How can a small protein grip a surface where much of the chemistry on offer is backbone and short aliphatic side chains? This site on the nitrite reductase (NADH) small subunit consists largely of strands rich in alanine and valine, bordered by loops and scattered polar groups. Its partner here is a 64-residue minibinder. Every structure and outcome below is a computed prediction, and no binding has been measured.

Target sequence: MSTSTWGSEAVVAEPGARGAGGTGWEAVCRASDLAVERGAAALVGGQQVALFRLTDGRVLAVQQLDPFSGANVMSRGIVGTRGGVPTVASPMYKQVFALETGVCLDPVGFLPVLAAGPDLVTWPVEVRAGVVHVGVPAADGTAC

Starting binder: GIYLFNEKDLQKIKNGDIIPLPKSYIKEVFWKGRKAYLVPAFKKSGEFIYLIVKEEDFEKYLNQ

Structure prediction before any mutation:
């Protein structure tokens, strides 16, 4: 009998085993771990996520995967604003995305390399008692 | 896939069953309220994977 295949525990079940459709919240870090207007990388529900703490106190979450470079780098992006809208610029080719929606605002003349298109996936975020929680599509049972 | 690093994985790395990418590719992440490290690697079969190395295990991972 083998208890597991590899690495002994499947920590991150991308979910087939965990009830589809429910929204779970996963504690990720303290809000104080995040520098204002700096990205931080996180692993949430098996996905690499870039977290951004804004000057107004909000924490927003977008995918790490840059649709134009194919690399997991968005946490290194430069925070800014465009017409009052908070943005992040890719560190690779400087595409600009709205942080609240993930919409690509400026492709800088490039075509995306991902089939899903030029926009970033976003996740809901709540800060509860100083702890950042990110909403995930599946409940986190301790699958390992 | 993404797998939690444990001591059996040390032997697999030594045997070439897991082939980690260079240390410069290791990414520090926040995970489950704590710091951890994502280590990209290939299985001997050619499959790309990540190992999650808990902060308390990272020195052990590095000193193999």
């Amino acid at each position: 009998m083998s208890t597991s295949t590899w690495g002994s525990e499947a920590v991150v079940a991308e979910p087939g085993a965990r009830g589809a459709g429910g929204t779970g919240w996963e504690a990720v870090c303290r809000a104080s771990d995040l520098a204002v207007e700096r990205g931080a990388a996180a692993l949430v529900g098996g996905q690499q996520v870039a977290l951004f703490r804004l000057t107004d106190g909000r924490v927003l979450a977008v995918q790490q995967l840059d649709p134009f470079s194919g690399a997991n780098v968005m946490s290194r992006g430069i925070v800014g604003t465009r017409g009052g809208v908070p943005t992040v610029a890719s560190p690779m080719y400087k595409q600009v995305f709205a942080l609240e929606t993930g919409v690509c605002l400026d492709p800088v003349g490039f075509l995306p390399v991902l089939a899903a298109g030029p926009d970033l996936v976003t996740w809901p975020v709540e800060v509860r008692a100083g702890v950042v929680h990110v909403g995930v599509p599946a409940a986190d049972g301790t699958a390992c | 896939g993404i797998y939690l690093f444990n001591e059996k994985d040390l032997q697999k790395i030594k045997n070439g069953d897991i082939i980690p990418l260079p240390k410069s590719y290791i990414k520090e992440v926040f995970w489950k309220g704590r710091k951890a490290y994502l280590v990209p690697a290939f299985k001997k079969s050619g499959e790309f994977i990540y190992l999650i190395v808990k902060e308390e295990d990272f020195e052990k991972y590095l000193n193999q």

Target residues are labelled as such, and all others belong to the binder. In the starting model, the binder's third strand pairs with the backbone of target A41 and L43, and its first strand lies along the target's N-terminal loop. Each trial mutates the running best, initially this design.

In trial 1, predicted binding deteriorates after L38E. Leucine on the fourth strand rests against target Q48, whereas the variant has no reliably modelled placement. Glutamate may be costly to strip of water beside an uncharged partner.

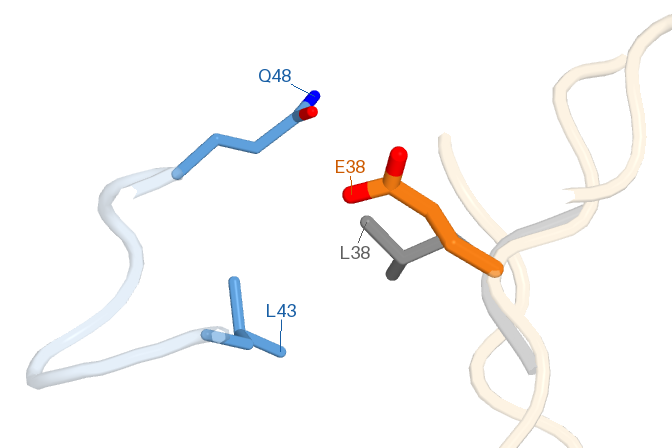
L38E overlaid on the earlier pose near target L43 and Q48, with the old side chain gray, the new orange and target residues blue. These views use one predicted model apiece and draw its polar contacts as dashes; the text counts only contacts that most of the models share.

If we introduce N6L/D9Y/V29Y in trial 2, we see looser predicted binding. Loop residue N6 had hydrogen-bonded to target S8, helical D9 had grazed target W6 and G7, and V29 had fitted against target A41 and A42. The new arrangement is uncertain, and either a lost bond or crowding by tyrosine could contribute.

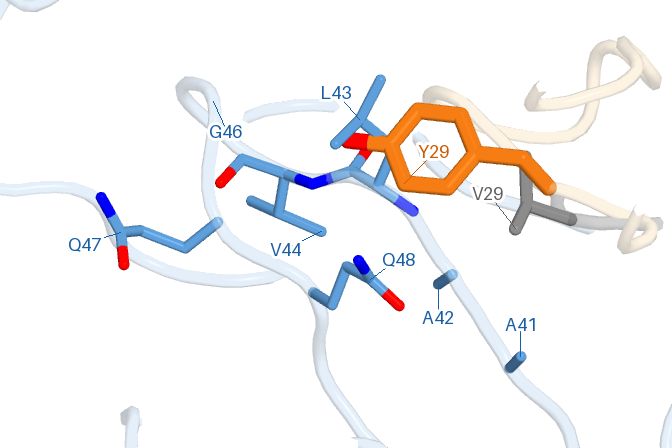
V29Y overlaid on the earlier pose near target A41, A42 and L43.

Y50N, in trial 3, appears detrimental to modelled binding. The fifth-strand tyrosine hydrogen-bonds to target Q48, and without it no dependable complex emerges. Asparagine can form such bonds too, but probably lacks the reach.

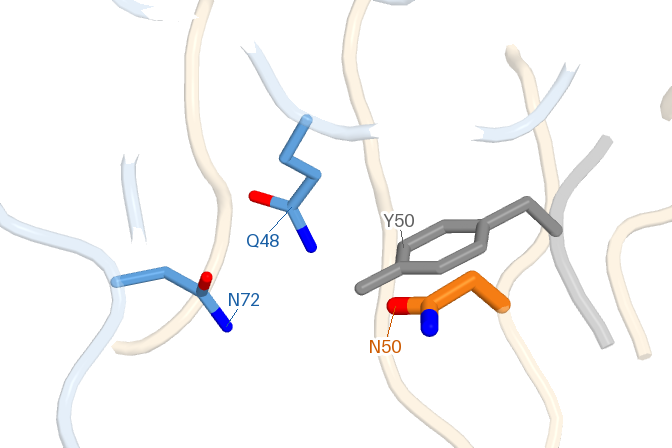
Y50N beside target Q48 and N72.

Trial 4 places L4F/W31R/L51S on the binder, and predicted affinity decreases. Originally L4 lies along target E9 and V11, W31 covers target V11 and L43, and L51 skims target W6. Arginine seems ill suited to the nonpolar patch under W31, but the variant cannot be placed with confidence and the mutations are not separated.

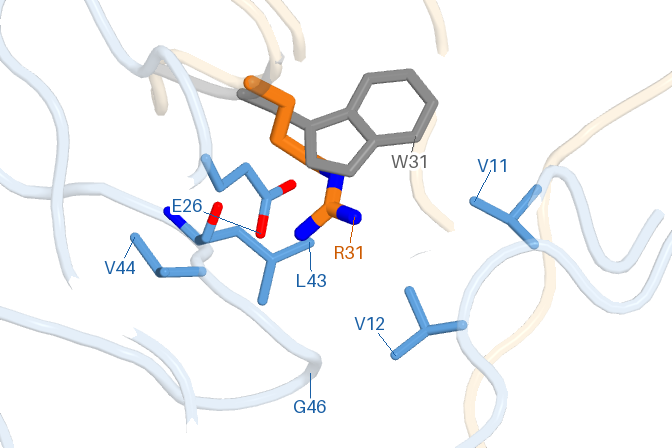
W31R overlaid on the earlier pose near target V11 and L43.

The G33V variant of trial 5 is predicted to bind more avidly than the running best. Glycine in this loop offers only backbone hydrogen bonds, to target A27 and V28. Valine keeps the latter bond and lays its side chain against target A27, V28 and C29. The added packing plausibly outweighs the lost bond and the loss of contact between F30 and target A42. G33V is carried forward.

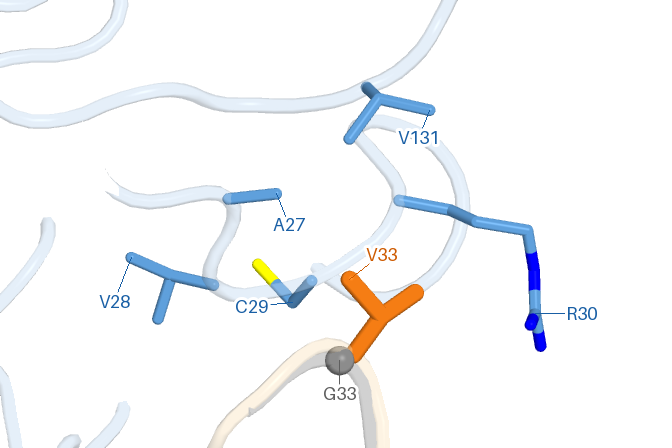
G33V beside target A27, V28 and C29.

In trial 6, predicted binding improves greatly after I2Y. In the running best, this first-strand isoleucine touches target V11, L43 and G46 and pairs with the backbone of target V11. Tyrosine gives up target V11, keeps the other contacts and hydrogen-bonds to target Q48. A ring with a polar tip seems to suit this boundary between nonpolar surface and an amide. Although K12 and I18 leave target W6, and W31 leaves target V11, I2Y is kept.

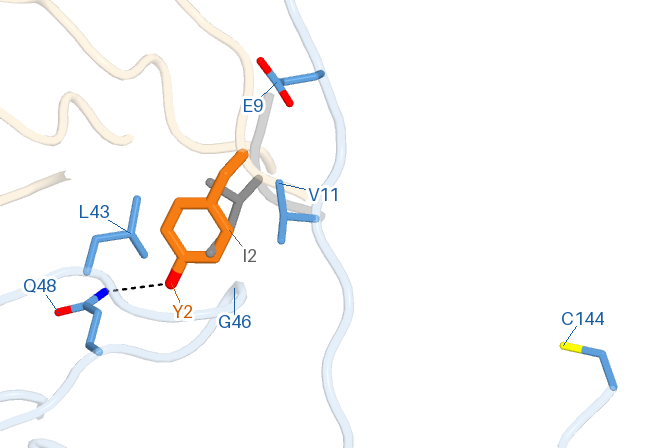
I2Y beside target V11, L43, G46 and Q48.

With Y3S/K8I/V29E in trial 7, we see much looser predicted binding. Neither Y3 nor K8 has a persistent partner in the running best, while V29 sits on target A41 and A42. Burying a carboxylate against alanines is a likely penalty, though the three mutations come together and their geometry is unresolved.

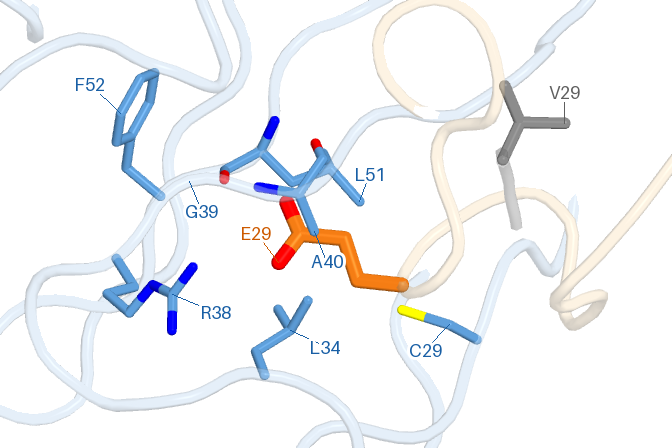
V29E overlaid on the earlier pose, with target C29, L34 and A40.

L4D, in trial 8, appears inconsequential for computed binding. This first-strand leucine no longer holds its starting contacts, and aspartate makes no lasting ones either, which may explain why a charge is tolerated. Leucine stays.

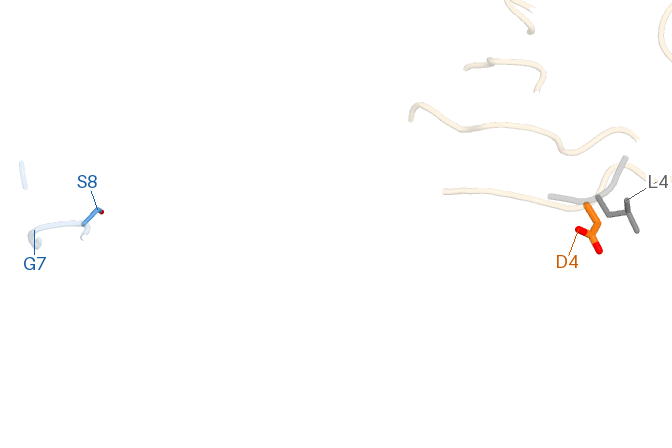
L4D near target G7 and S8.

Trial 9 installs F30Y/L38F/Y50H, and predicted affinity falls far below the running best. F30 nestles among target V28, C29, D33 and A40 while its backbone pairs with target A41 and L43. L38 and Y50 both engage target Q48. These seemingly conservative mutations alter size or polarity in both regions, and the model finds no convincing fit. None can be blamed alone.

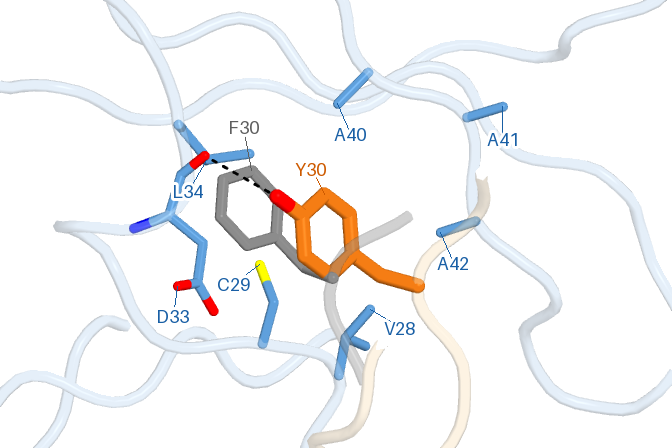
F30Y among target V28, C29, D33 and A40.

The F30K variant of trial 10 is expected to bind far less avidly than the running best. Lysine might in principle pair with target D33, yet no well-defined complex results. A flexible, charged chain is probably a poor substitute for the flat ring against target V28, C29 and A40.

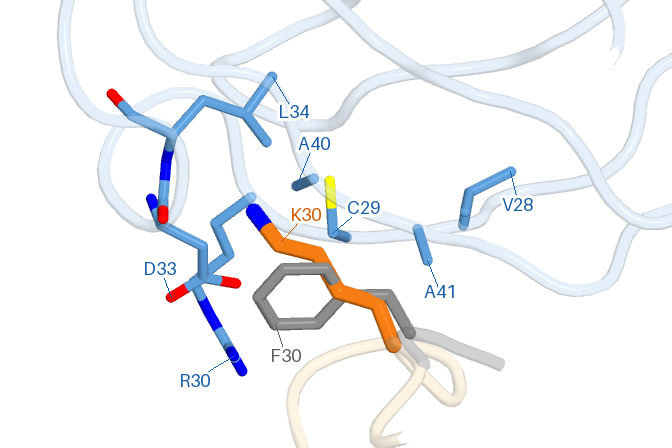
F30K overlaid on the earlier pose near target V28, C29, D33 and A40.

In trial 11, predicted binding remains comparable after Y3F. Tyrosine at this first-strand position has no consistent partner, while phenylalanine touches target S8. Neither the hydroxyl nor the new contact seems to count for much, and tyrosine is retained.

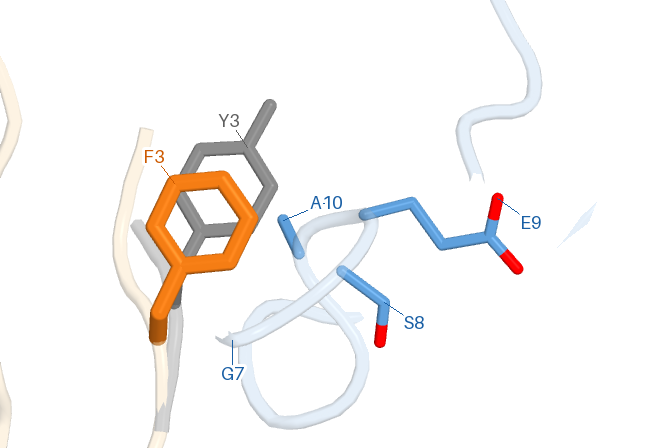
Y3F beside target S8 and E9.

If we introduce K8H in trial 12, modelled binding holds steady. Neither side chain engages the target persistently from this helix position, consistent with a site facing solvent. The running best is unchanged.

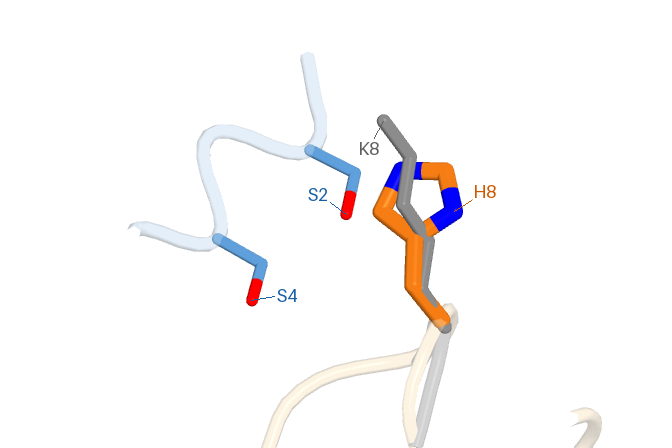
K8H near target S2 and S4, with the old binder overlaid on the new pose.

K32I, in trial 13, appears severely detrimental to predicted binding. The loop lysine only brushes target E26, A27 and V28, yet the variant has no trustworthy docking. Such light contacts do not explain the large effect, though attraction to the glutamate or the loop's shape may matter.

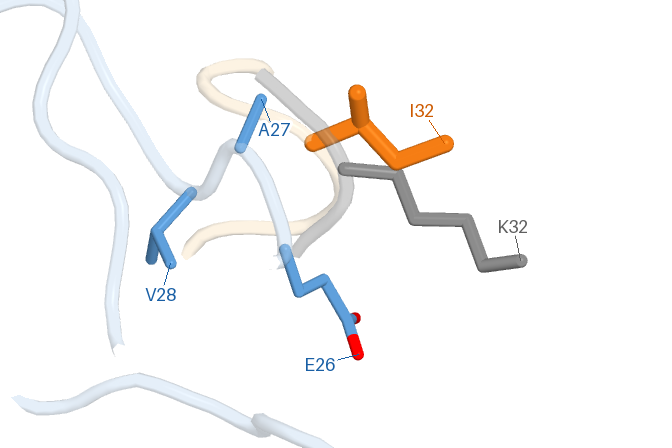
K32I overlaid on the earlier pose near target E26, A27 and V28.

Trial 14 puts F30H on the binder, and computed affinity drops sharply. Histidine preserves the backbone bonds and the contacts with target V28, C29 and D33, but exchanges target A40 for A42 as the binder shifts. Aromatic character is apparently insufficient: as with lysine, greater polarity may spoil the fit.

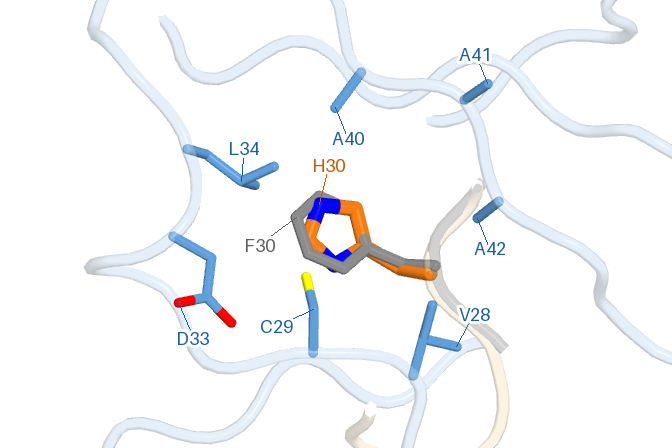
F30H among target V28, C29, D33, A40 and A42.

The V29A/R34I/L38V variant of trial 15 is predicted to bind much less avidly than the running best. It shortens the side chains that meet target A41, A42 and Q48, and replaces an arginine that just reaches target V28. Underfilling is a reasonable guess, but the variant's position is unsettled and no mutation is isolated.

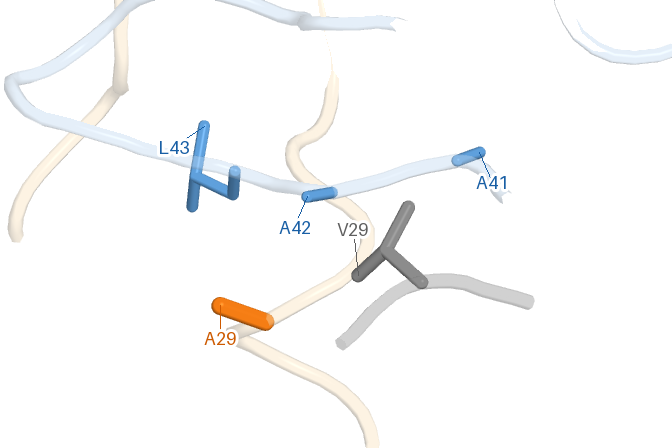
V29A overlaid on the earlier pose near target A41, A42 and L43.

In trial 16, predicted binding deteriorates markedly after D9G. Neither residue holds a target contact, but the binder moves: Y2 loses target L43, G46 and Q48, while F5 meets target L43 and G46, and V29 gains target L43. Glycine may loosen the helix and so displace the preceding strand.

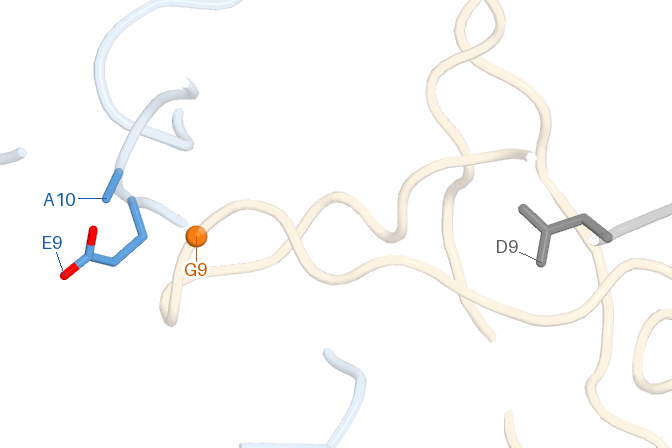
D9G near target E9 and A10, with the old binder overlaid on the new pose.

Introducing K8R/K27D/I52V in trial 17 gives tighter predicted binding. R8 lightly touches target S8 where lysine had no stable partner, position 27 is unengaged before and after, and the smaller V52 keeps the fifth strand's contact with target L43. Elsewhere, K12 and K43 settle against target W6. The gain may therefore be indirect, and it cannot be assigned to one mutation. All three are carried forward.

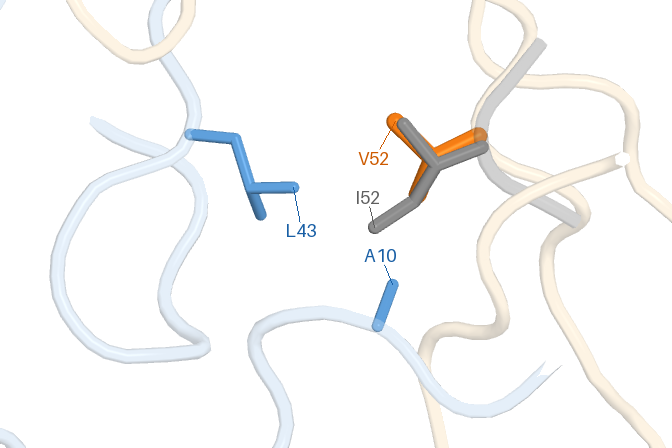
I52V beside target A10 and L43.

Y2W, in trial 18, appears detrimental to modelled binding. Tryptophan still covers target V12, L43 and G46, but loses both packing and hydrogen bonding with target Q48. V29 and L38 gain target L43, and Y50 bonds to target N72, without making up the difference. Together with the isoleucine comparison, this suggests that tyrosine's hydroxyl matters more than bulk.

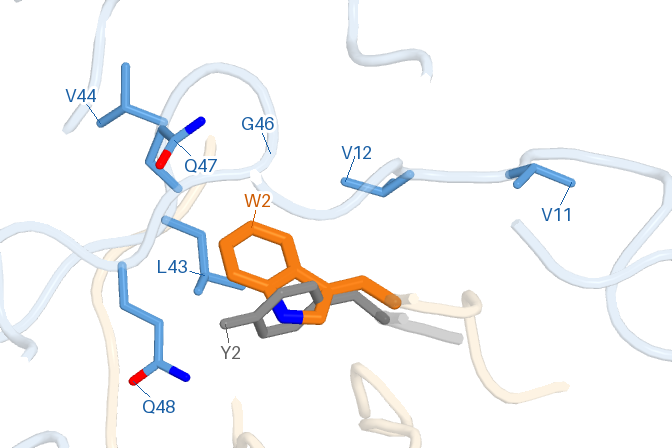
Y2W beside target V12, L43, G46 and Q48.

Trial 19 brings in R34P, and predicted affinity decreases steeply. Arginine's marginal contact with target V28 disappears, V33 loses target A27 and K43 loses target W6, although F30 gains target A42. Proline restricts the backbone and lacks an amide hydrogen, so it may distort the fourth strand beside the contacting loop.

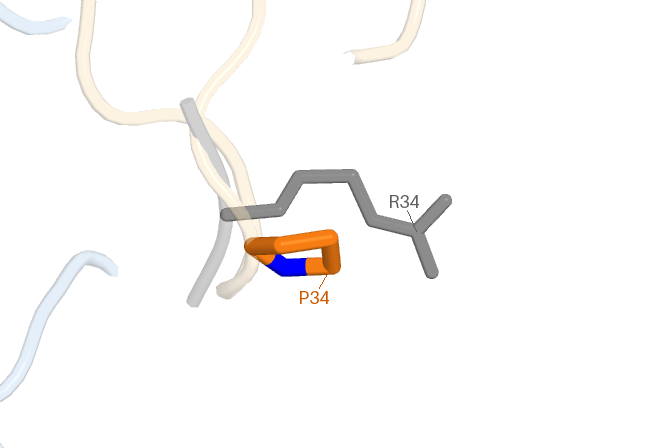
R34P, with no target residue close enough to be drawn.

The overall best is the design from trial 17, which carries I2Y/K8R/K27D/G33V/I52V and is predicted to bind far better than the start, with a confidently modelled interface.

Final binder: GYYLFNERDLQKIKNGDIIPLPKSYIDEVFWKVRKAYLVPAFKKSGEFIYLVVKEEDFEKYLNQ

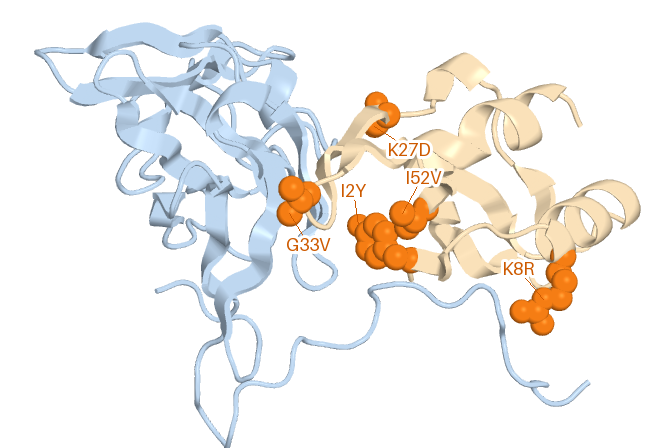
The final complex, with the target pale blue, the binder pale orange and side chains that differ from the start as orange spheres.

The predictions favor a binder that pairs its backbone with target V28, A41 and L43 and surrounds those bonds with well-fitted nonpolar side chains. The clearest preferences are phenylalanine at 30, valine over glycine at 33, and tyrosine at 2, which both covers target L43 and hydrogen-bonds to target Q48. That glutamine is also served by a nonpolar L38 and a long, hydrogen-bonding Y50. V29 on target A41 and A42, and W31 and V52 on target L43, complete the core, although they are tested only in combinations.

The models disfavor charge at 30 or 38, a polar ring at 30, a short side chain at 50 and tryptophan at 2. Positions 3, 4 and 8 tolerate the single mutations tried, but sparse contact is no guarantee of freedom: glycine at helical position 9, isoleucine at loop position 32 and proline at strand position 34 all carry large predicted costs.